Designing a minibinder against a bacterial BFN domain-containing protein

Target sequence: MLRMTIEGVGFDHLRQTVVVLKDWEGTKLLPIWIGPAEARAIQIELEGARPARPMSHDLLLSVVTAASGRVTRVVINDLQDATFFATIDIDTPQGTRHIDARPSDAIAVAARAKCPVFIDGGALDALIDADEIGGLPASESGQNSDGADDEETARFKRLLGDE

Starting minibinder: RRIRPEDPLGRAAEALRAGRARFEREGGLIVARVGDEVVFFIFYQSPEDEPSLEEARELAEEFVERLYR

Computed backbone of the complex, before any changes:
């Protein structure tokens, strides 16, 4: 099981909305193509915006809390026929529950709950090495890891992925 | 559902709409930053699909319109 951070939401080169997860070292990426509404739900939380009314994922967490539950983690655990599968793991008074979810919803929930996100199972096969795509070296240059930009980037990622 | 003028916008969406983000290439991504914060990116899988920085700025404008329309 590999712990990931939400790098952010954006486009691919064909204008399709994508969420990208990155590992703590920044060497592995997981791109997940999602719809615009799901992308908006993630983006709003990542930038700390506060809509006037609760969004669906805010309501979802409120329902979990009202039922005496707590979201503890999200796991993206399979890929079948270009479809990723995820679980939202919830602690309840009756024990841990694993809730099947679309990855986009699970990620939007994780951002709000500030719980860790993991990749496991068949989803591990979809990881991409950042250096295989293009210009960035495979490492974040260990000598530059103490540099301001590298440190700020790592801190930013930890805030998005921290439990 | 469309974003109305009275709906709050996040800092990232406002910066992208105003053209205040800096665009940088970062291994398989072009990232848009405001200060030290990544607020948008473009993911591409091969070097031949990499957009120009001008194209990246146009994509960022479209991204904001699509999310807040």
């Amino acid at each position: 099981m590999l712990r990931m951070t939400i790098e952010g939401v954006g486009f691919d080169h064909l204008r399709q909305t994508v969420v990208v997860l990155k590992d703590w070292e920044g060497t592995k990426l997981l791109p997940i193509w999602i719809g615009p509404a799901e992308a908006r739900a993630i983006q709003i939380e990542l930038e700390g915006a506060r809509p006037a009314r609760p969004m669906s994922h805010d309501l979802l967490l409120s329902v979990v809390t009202a039922a005496s539950g707590r979201v503890t983690r999200v796991v993206i655990n399979d890929l079948q026929d270009a479809t990723f599968f995820a679980t939202i793991d919830i602690d309840t008074p009756q024990g841990t529950r694993h809730i099947d979810a679309r990855p986009s919803d699970a990620i939007a929930v994780a951002a709000r709950a500030k719980c860790p996100v993991f990749i496991d199972g068949g989803a591990l096969d979809a990881l991409i090495d950042a250096d295989e795509i293009g210009g960035l070296p495979a490492s974040e240059s260990g000598q530059n890891s103490d540099g301001a930009d590298d440190e700020e980037t790592a801190r930013f990622k930890r805030l998005l992925g921290d439990e | 559902r469309r974003i109305r003028p009275e709906d709050p916008l996040g800092r990232a969406a406002e910066a992208l709409r105003a053209g205040r983000a800096r665009f940088e290439r970062e291994g398989g991504l072009i990232v848009a930053r405001v200060g030290d914060e990544v607020v948008f990116f473009i993911f591409y899988q091969s070097p031949e699909d990499e957009p120009s920085l001008e194209e990246a700025r146009e994509l960022a404008e479209e991204f904001v319109e699509r999310l807040y329309r």

Every structure and every effect on binding described here comes from computation, not from experiment.

Trial 1. Up, down, or flat: how does Leu59→Met affect predicted binding? In the starting design, which serves as the first reference, Leu59 sits in the binder's second helix and packs against target Phe11 and Arg15. Result: Up, and this variant becomes the reference. Methionine keeps those contacts and also reaches target His13, while the pose shifts and binder Val39 loses its backbone hydrogen bond to target Gln43. The longer, more flexible side chain probably follows this target loop more closely.

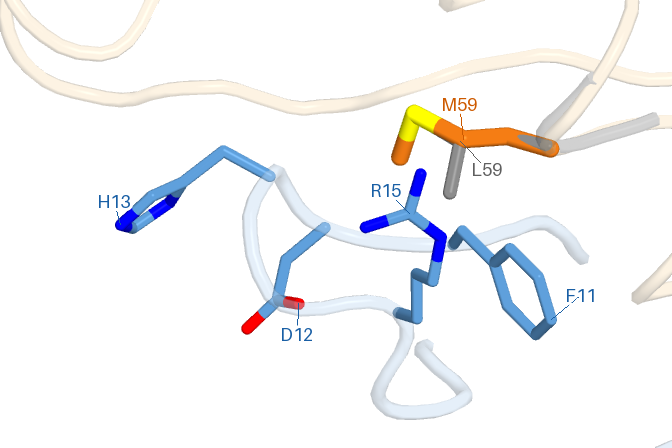
Leu59→Met near target Phe11, His13 and Arg15, with the old side chain gray, the new one orange and target residues blue. Throughout, dashed lines are the polar contacts of just the one model drawn; the text goes by what most predictions agree on, which may be fewer bonds.

Trial 2. Does Phe41→Tyr leave predicted binding unchanged? Phe41, on the binder's third strand, lies against target Gly8, Val9, Gly10, Val18 and Val20 and pairs its backbone with target Phe11. Result: No, it goes down sharply. The pose shifts, and tyrosine hydrogen-bonds to target Glu7 and adds backbone pairing with Val9, but of the old packing partners only Val20 remains. The hydroxyl may be hard to accommodate on this largely nonpolar patch.

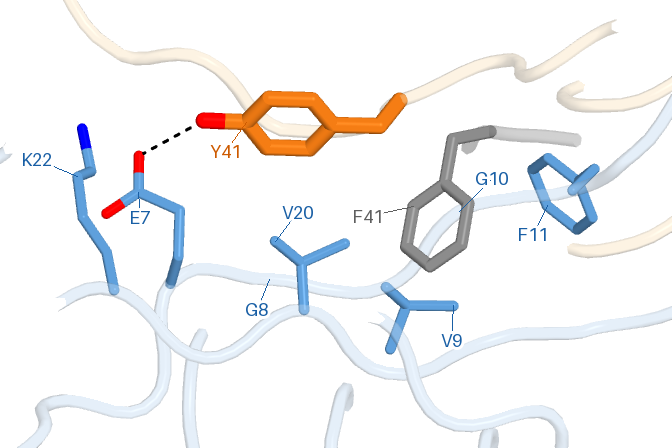
Phe41→Tyr with target Glu7 through Phe11, Val20 and Lys22.

Trial 3. What happens to predicted affinity when Leu29→Arg is introduced? Binder Leu29, on the second strand, touches target Leu159. Result: Affinity rises in the model, and this becomes the reference. Arginine forms a salt bridge with target Glu7 and packs against the target's own Leu29. Elsewhere, binder Gly10 gains a backbone hydrogen bond to target Glu47, and binder Glu62 stops packing on target Arg15. Pairing a positive charge with the acidic Glu7 is the likeliest source of the gain.

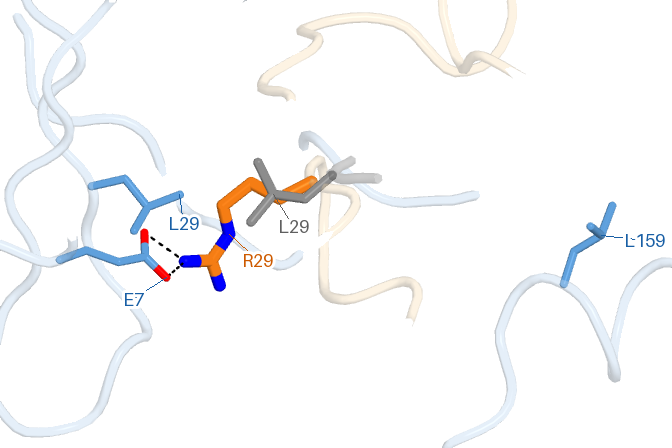
Leu29→Arg in the binder, with target Glu7, Leu29 and Leu159.

Trial 4. Would you keep Phe40→Ile or drop it? Phe40, on the binder's third strand, rests on target Gly10 and Phe11. Result: Drop it; predicted binding suffers badly. Isoleucine only grazes target Val9 and Gln43, the pose shifts, and binder Gly10 loses its hydrogen bond to target Glu47. Glycine leaves the target backbone exposed, and a flat ring probably covers that surface better than a short, branched side chain.

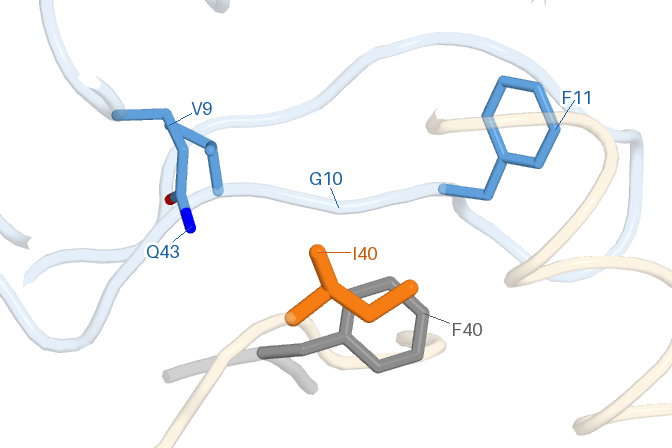
Phe40→Ile with target Val9, Gly10, Phe11 and Gln43.

Trial 5. With Arg29 now in the binder, does Phe41→Tyr improve the modelled fit at the interface? Phe41 still covers target Gly8 through Gly10, Val18 and Val20, and pairs with the Phe11 backbone. Result: No, predicted binding worsens greatly. The complex cannot be modelled with confidence, so there are no new contacts to interpret. Arg29 evidently does not make tyrosine acceptable here.

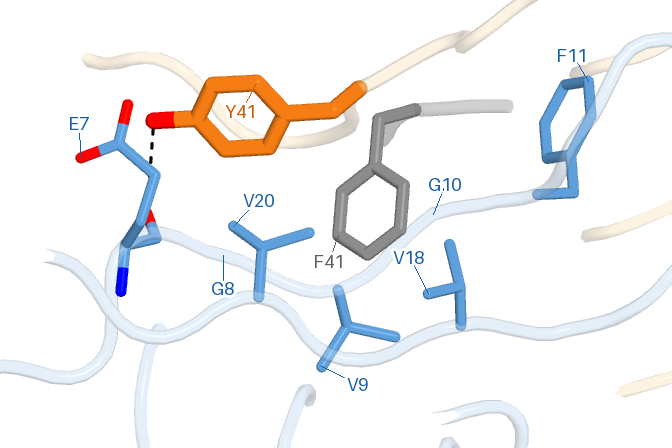
Phe41→Tyr with target Glu7 through Phe11, Val18 and Val20.

Trial 6. Does Glu24→Val send predicted binding up, down, or leave it flat? Glu24, on the binder's first strand, has no lasting contact with the target. Result: Flat, and the reference stays. Valine makes no lasting contact either. Exchanging a charge for a nonpolar group probably matters little this far from the target.

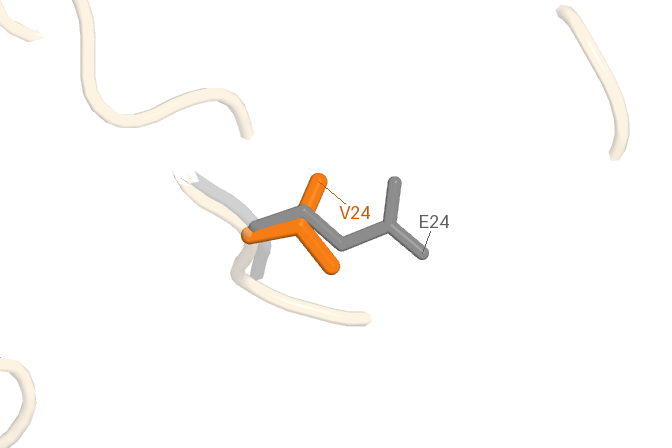
Glu24→Val, with no target residue near enough to be drawn.

Trial 7. Is predicted binding unchanged by Phe40→Trp? The binder's Phe40 ring lies on target Gly10 and Phe11. Result: No, it drops steeply. Tryptophan touches the same residues, so the contacts do not explain the loss. Taken with the isoleucine trial, this suggests that the site needs the size and shape of phenylalanine, and that being hydrophobic or aromatic is not enough.

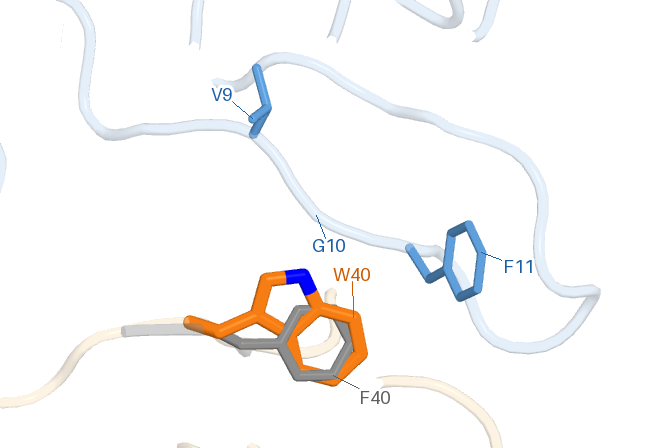
Phe40→Trp with target Val9, Gly10 and Phe11.

Trial 8. How does predicted affinity respond to Leu67→Glu? Leu67, near the end of the binder's second helix, packs against target Ala39, Arg40 and Gln43, and its backbone hydrogen-bonds to Arg40. Result: Affinity is predicted to fall a long way. Glutamate makes a salt bridge with Arg40 but gives up the packing and the backbone bond. The pose shifts, and binder Gly10, Glu62 and Phe63 lose contact with target Glu47, Phe11 and Val9, respectively. An ion pair apparently cannot replace nonpolar contact with this target helix.

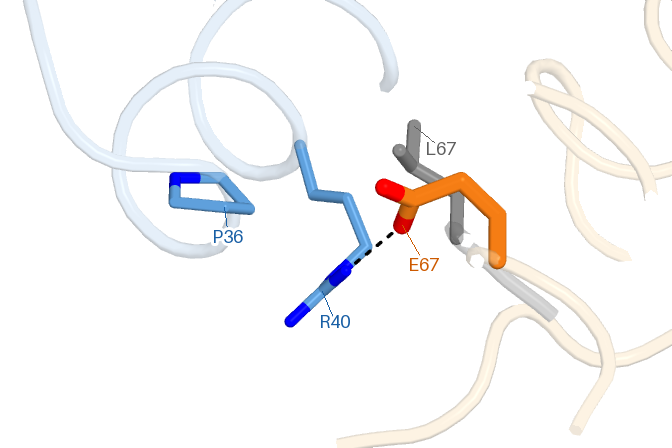
Leu67→Glu with target Pro36 and Arg40.

Trial 9. Would you keep or drop the combination Glu24→Val/Phe41→Tyr? Binder Glu24 has no steady partner on the target, while Phe41 pairs with target Phe11 and covers Gly8 through Gly10, Val18 and Val20. Result: Drop it; predicted binding is far weaker. No reliable pose emerges. Tyrosine is the likely cause, since on this same reference it is damaging alone, whereas Val24 alone makes little difference.

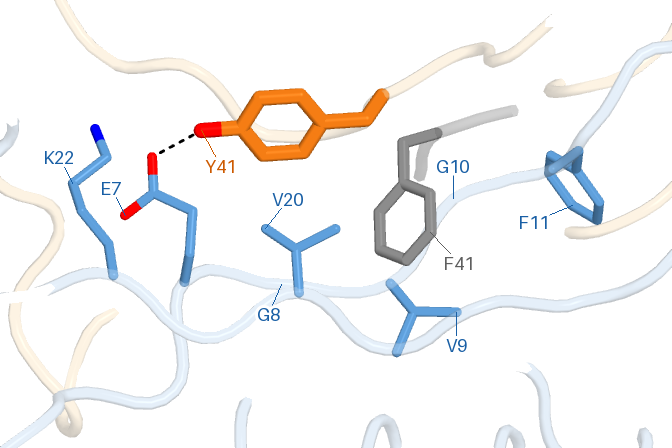
The Phe41→Tyr replacement with target Glu7 through Phe11, Val20 and Lys22.

Trial 10. Does Arg25→Asp improve modelled complementarity with the target? Arg25, on the binder's first strand, makes no persistent contact with it. Result: No, predicted binding is about the same, and the reference stays. Aspartate finds no partner either, which probably explains why even a reversal of charge is tolerated.

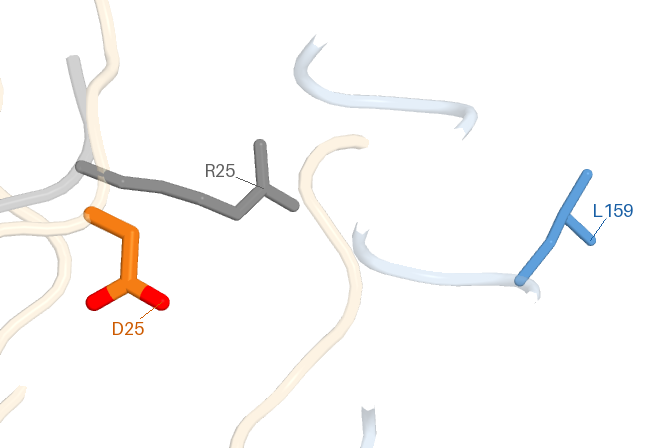
Arg25→Asp with target Leu159.

Trial 11. Up, down, or flat: where does Phe63→Leu take predicted binding? Phe63, in the binder's second helix, packs against target Val9, Gly10 and Phe11. Result: Down, so it is not carried forward. Leucine still meets Gly10 and Phe11 but no longer reaches Val9. It keeps the nonpolar character, but the smaller side chain seems to cover too little of this stretch.

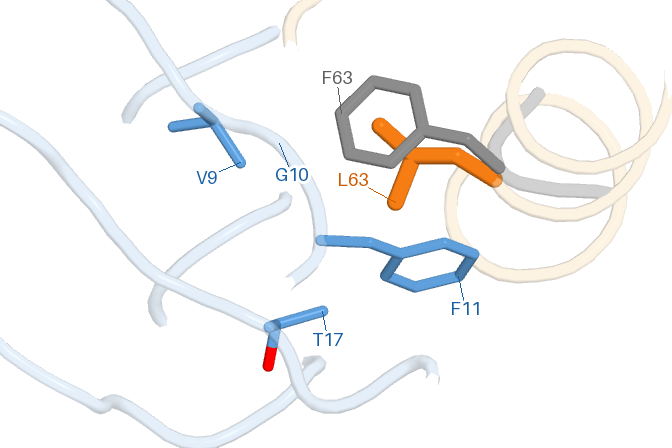
Phe63→Leu with target Val9, Gly10, Phe11 and Thr17.

Trial 12. Does Phe40→Ile/Phe41→Tyr leave predicted binding unchanged? Between them, these neighboring binder rings cover target Gly8 through Phe11, Val18 and Val20. Result: No, it goes down heavily. In a shifted pose, Ile40 touches only target Phe11, while Tyr41 hydrogen-bonds to Glu7 and keeps Val20 but loses its other packing partners. Binder Arg29 trades its Glu7 salt bridge for contact with target Ala130, and binder Phe43 leaves target Trp33 and Ile133. Each replacement is harmful alone, and neither appears to make up for the other.

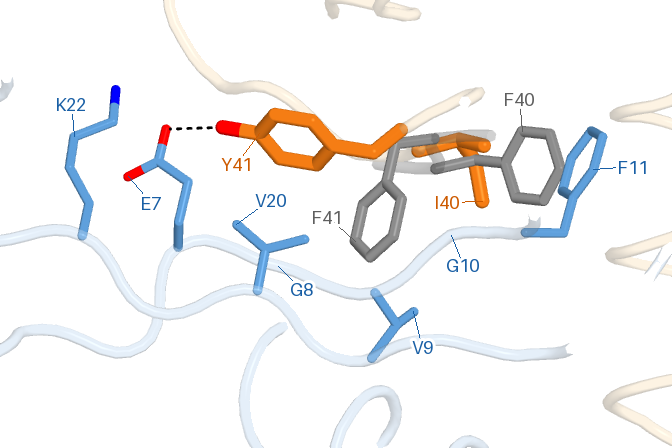
Phe40→Ile/Phe41→Tyr with target Glu7 through Phe11, Val20 and Lys22.

Trial 13. What happens to predicted affinity with Gly10→His/Phe41→Leu? Gly10, in the binder's first helix, makes a backbone hydrogen bond to target Glu47, and Phe41 covers target Gly8 through Gly10, Val18 and Val20 while pairing with Phe11. Result: Modelled affinity rises, and this becomes the reference. His10 has no steady target contact. Leu41 gives up target Gly10 and Val18 but adds packing on Glu7 and backbone pairing with Val9. Binder Leu9 gains contact with target Arg40, while binder Phe43 loses target Ile133. A compact nonpolar side chain may let the strands pair more fully, but neither replacement is tested alone, so the credit cannot be divided.

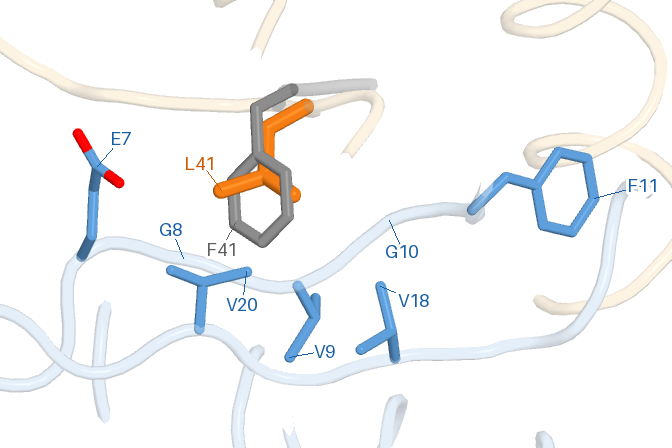
The Phe41→Leu replacement with target Glu7 through Phe11, Val18 and Val20.

Trial 14. Should Phe43→Arg be kept or dropped? Phe43, on the binder's third strand, pairs its backbone with target Phe11 and His13 and sets its ring against target Val20, Pro31 and Trp33. Result: Drop it; predicted binding suffers severely. The model cannot place this binder with any confidence. Those ring partners form a hydrophobic site, where burying a charged group would probably be costly.

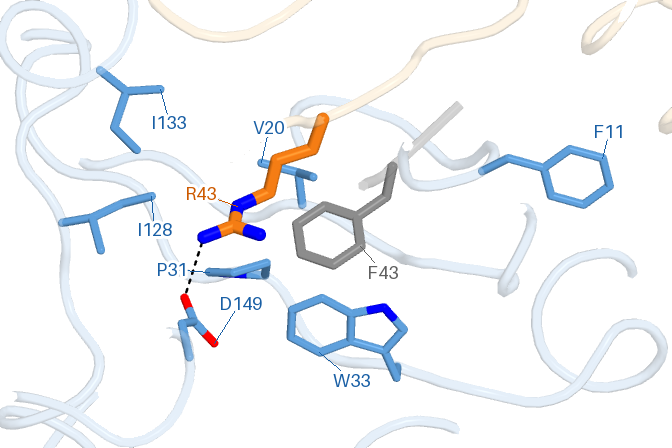
Phe43→Arg with target residues including Phe11, Val20, Pro31, Trp33 and Ile133.

Trial 15. Does Leu41→Tyr make the modelled interface more complementary? Binder Leu41 packs on target Glu7, Gly8, Val9 and Val20 and pairs with the backbone of Val9 and Phe11. Result: No, predicted binding is much worse. Tyrosine keeps all of this and adds a hydrogen bond to Glu7, while binder Tyr44 loses target Ile133. These contacts do little to explain so large a drop. Since the site accepts phenylalanine and leucine, the polarity or extra length of the hydroxyl is the likely problem.

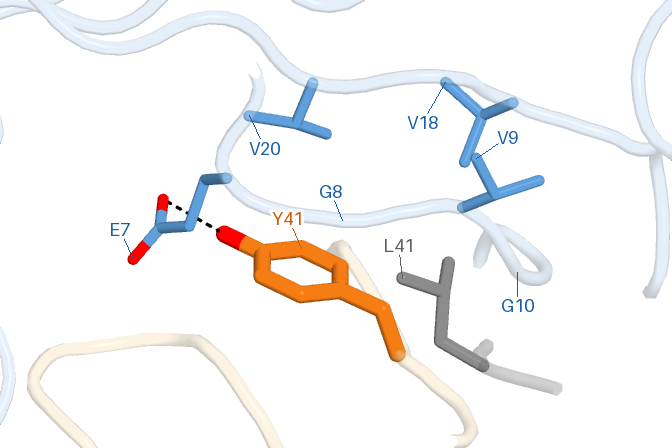
Leu41→Tyr with target Glu7 through Gly10, Val18 and Val20.

Trial 16. Is predicted binding up, down, or flat with Leu9→Met? Leu9, in the binder's first helix, packs against target Arg40 and makes a backbone hydrogen bond to target Glu47. Result: Flat, so leucine stays. Methionine lies against target Gln43 and Ile44 instead. One set of contacts along the target helix seems to be worth about as much as the other.

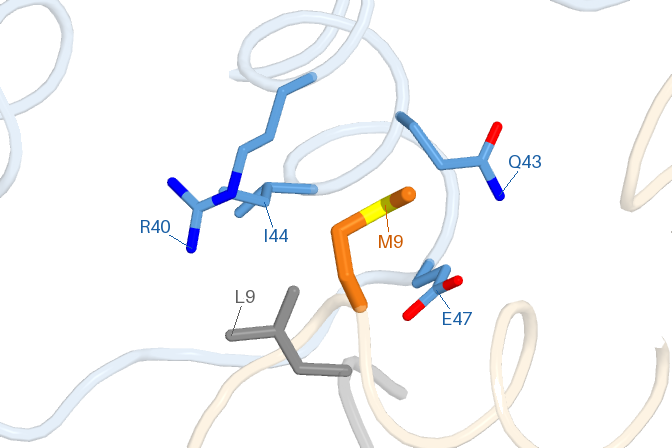
Leu9→Met with target Arg40, Gln43, Ile44 and Glu47.

Trial 17. Does predicted binding stay the same with Glu26→Leu? Glu26, on the binder's first strand, sits close to target Glu7, which is also negative. Result: Yes, essentially unchanged, and the reference stays. Leucine just brushes Glu7, and binder Arg29 no longer sits near the positive target Lys22. Relieving these like-charge approaches brings no clear gain, perhaps because solvent already screens them.

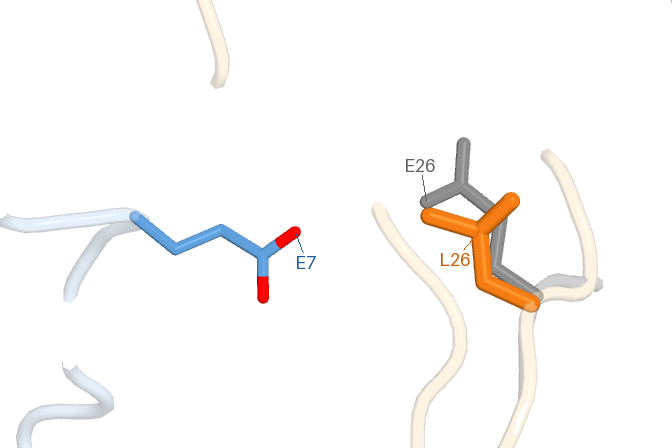
Glu26→Leu with target Glu7.

Trial 18. What becomes of predicted affinity when Glu37→Lys is introduced? Glu37, on the binder's third strand, lies near the like-charged target Glu47. Result: It holds steady in the model, and the replacement is not kept. Lysine hydrogen-bonds to the Glu47 backbone, but binder Arg11 loses its own bond to that backbone and binder Pro8 loses target Ala49. The gain and the losses may simply cancel.

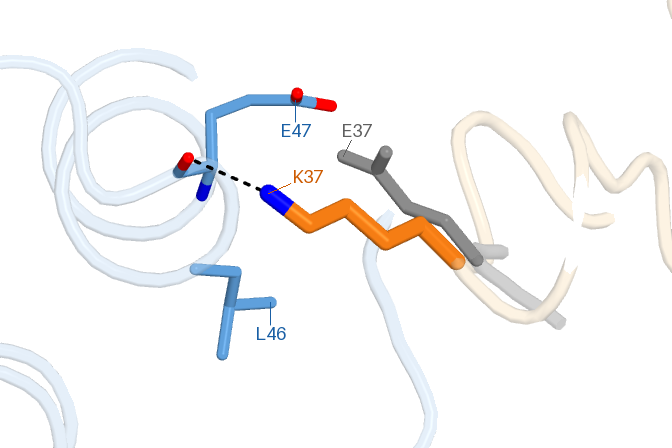
Glu37→Lys with target Leu46 and Glu47.

The best design is the reference from trial 13, carrying Gly10→His/Leu29→Arg/Phe41→Leu/Leu59→Met. It is predicted to bind far better than the starting design, with a confidently modelled interface.

Final minibinder: RRIRPEDPLHRAAEALRAGRARFEREGGRIVARVGDEVVFLIFYQSPEDEPSLEEAREMAEEFVERLYR

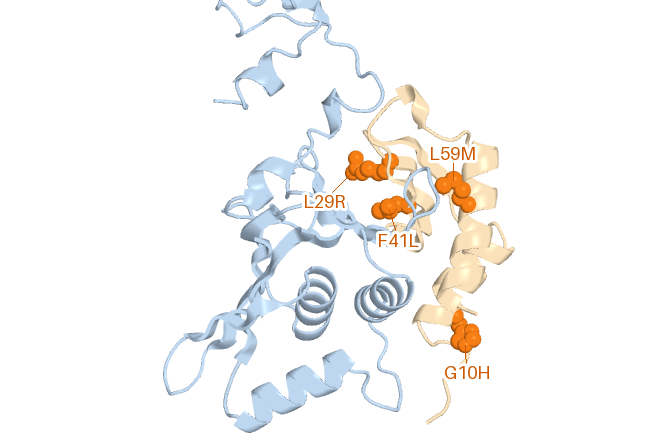
The whole final complex, with the target pale blue, the binder pale orange and the side chains that differ from the start as orange spheres.

What does this target want from a binder? The predictions favor a strand that pairs with the backbone of target Val9, Phe11 and His13 and carries well-fitted nonpolar side chains. On the binder, that means phenylalanine at 40 over target Gly10 and Phe11, leucine (tested only alongside His10) or phenylalanine at 41 against target Val20, and phenylalanine at 43 against target Val20, Pro31 and Trp33. In the binder's second helix, they favor methionine at 59 along the target's Phe11 to Arg15 loop, phenylalanine at 63 reaching target Val9, and leucine at 67 against target Pro36 and Arg40. Arginine at binder position 29 supplies a useful partner for target Glu7.

The predictions argue against tyrosine at binder position 41, isoleucine or tryptophan at 40, leucine at 63, arginine at 43 and glutamate at 67, while the replacements tried at 9, 24, 25, 26 and 37 make little difference. In these models, a new hydrogen bond or salt bridge does not make up for disturbing the nonpolar heart of the interface.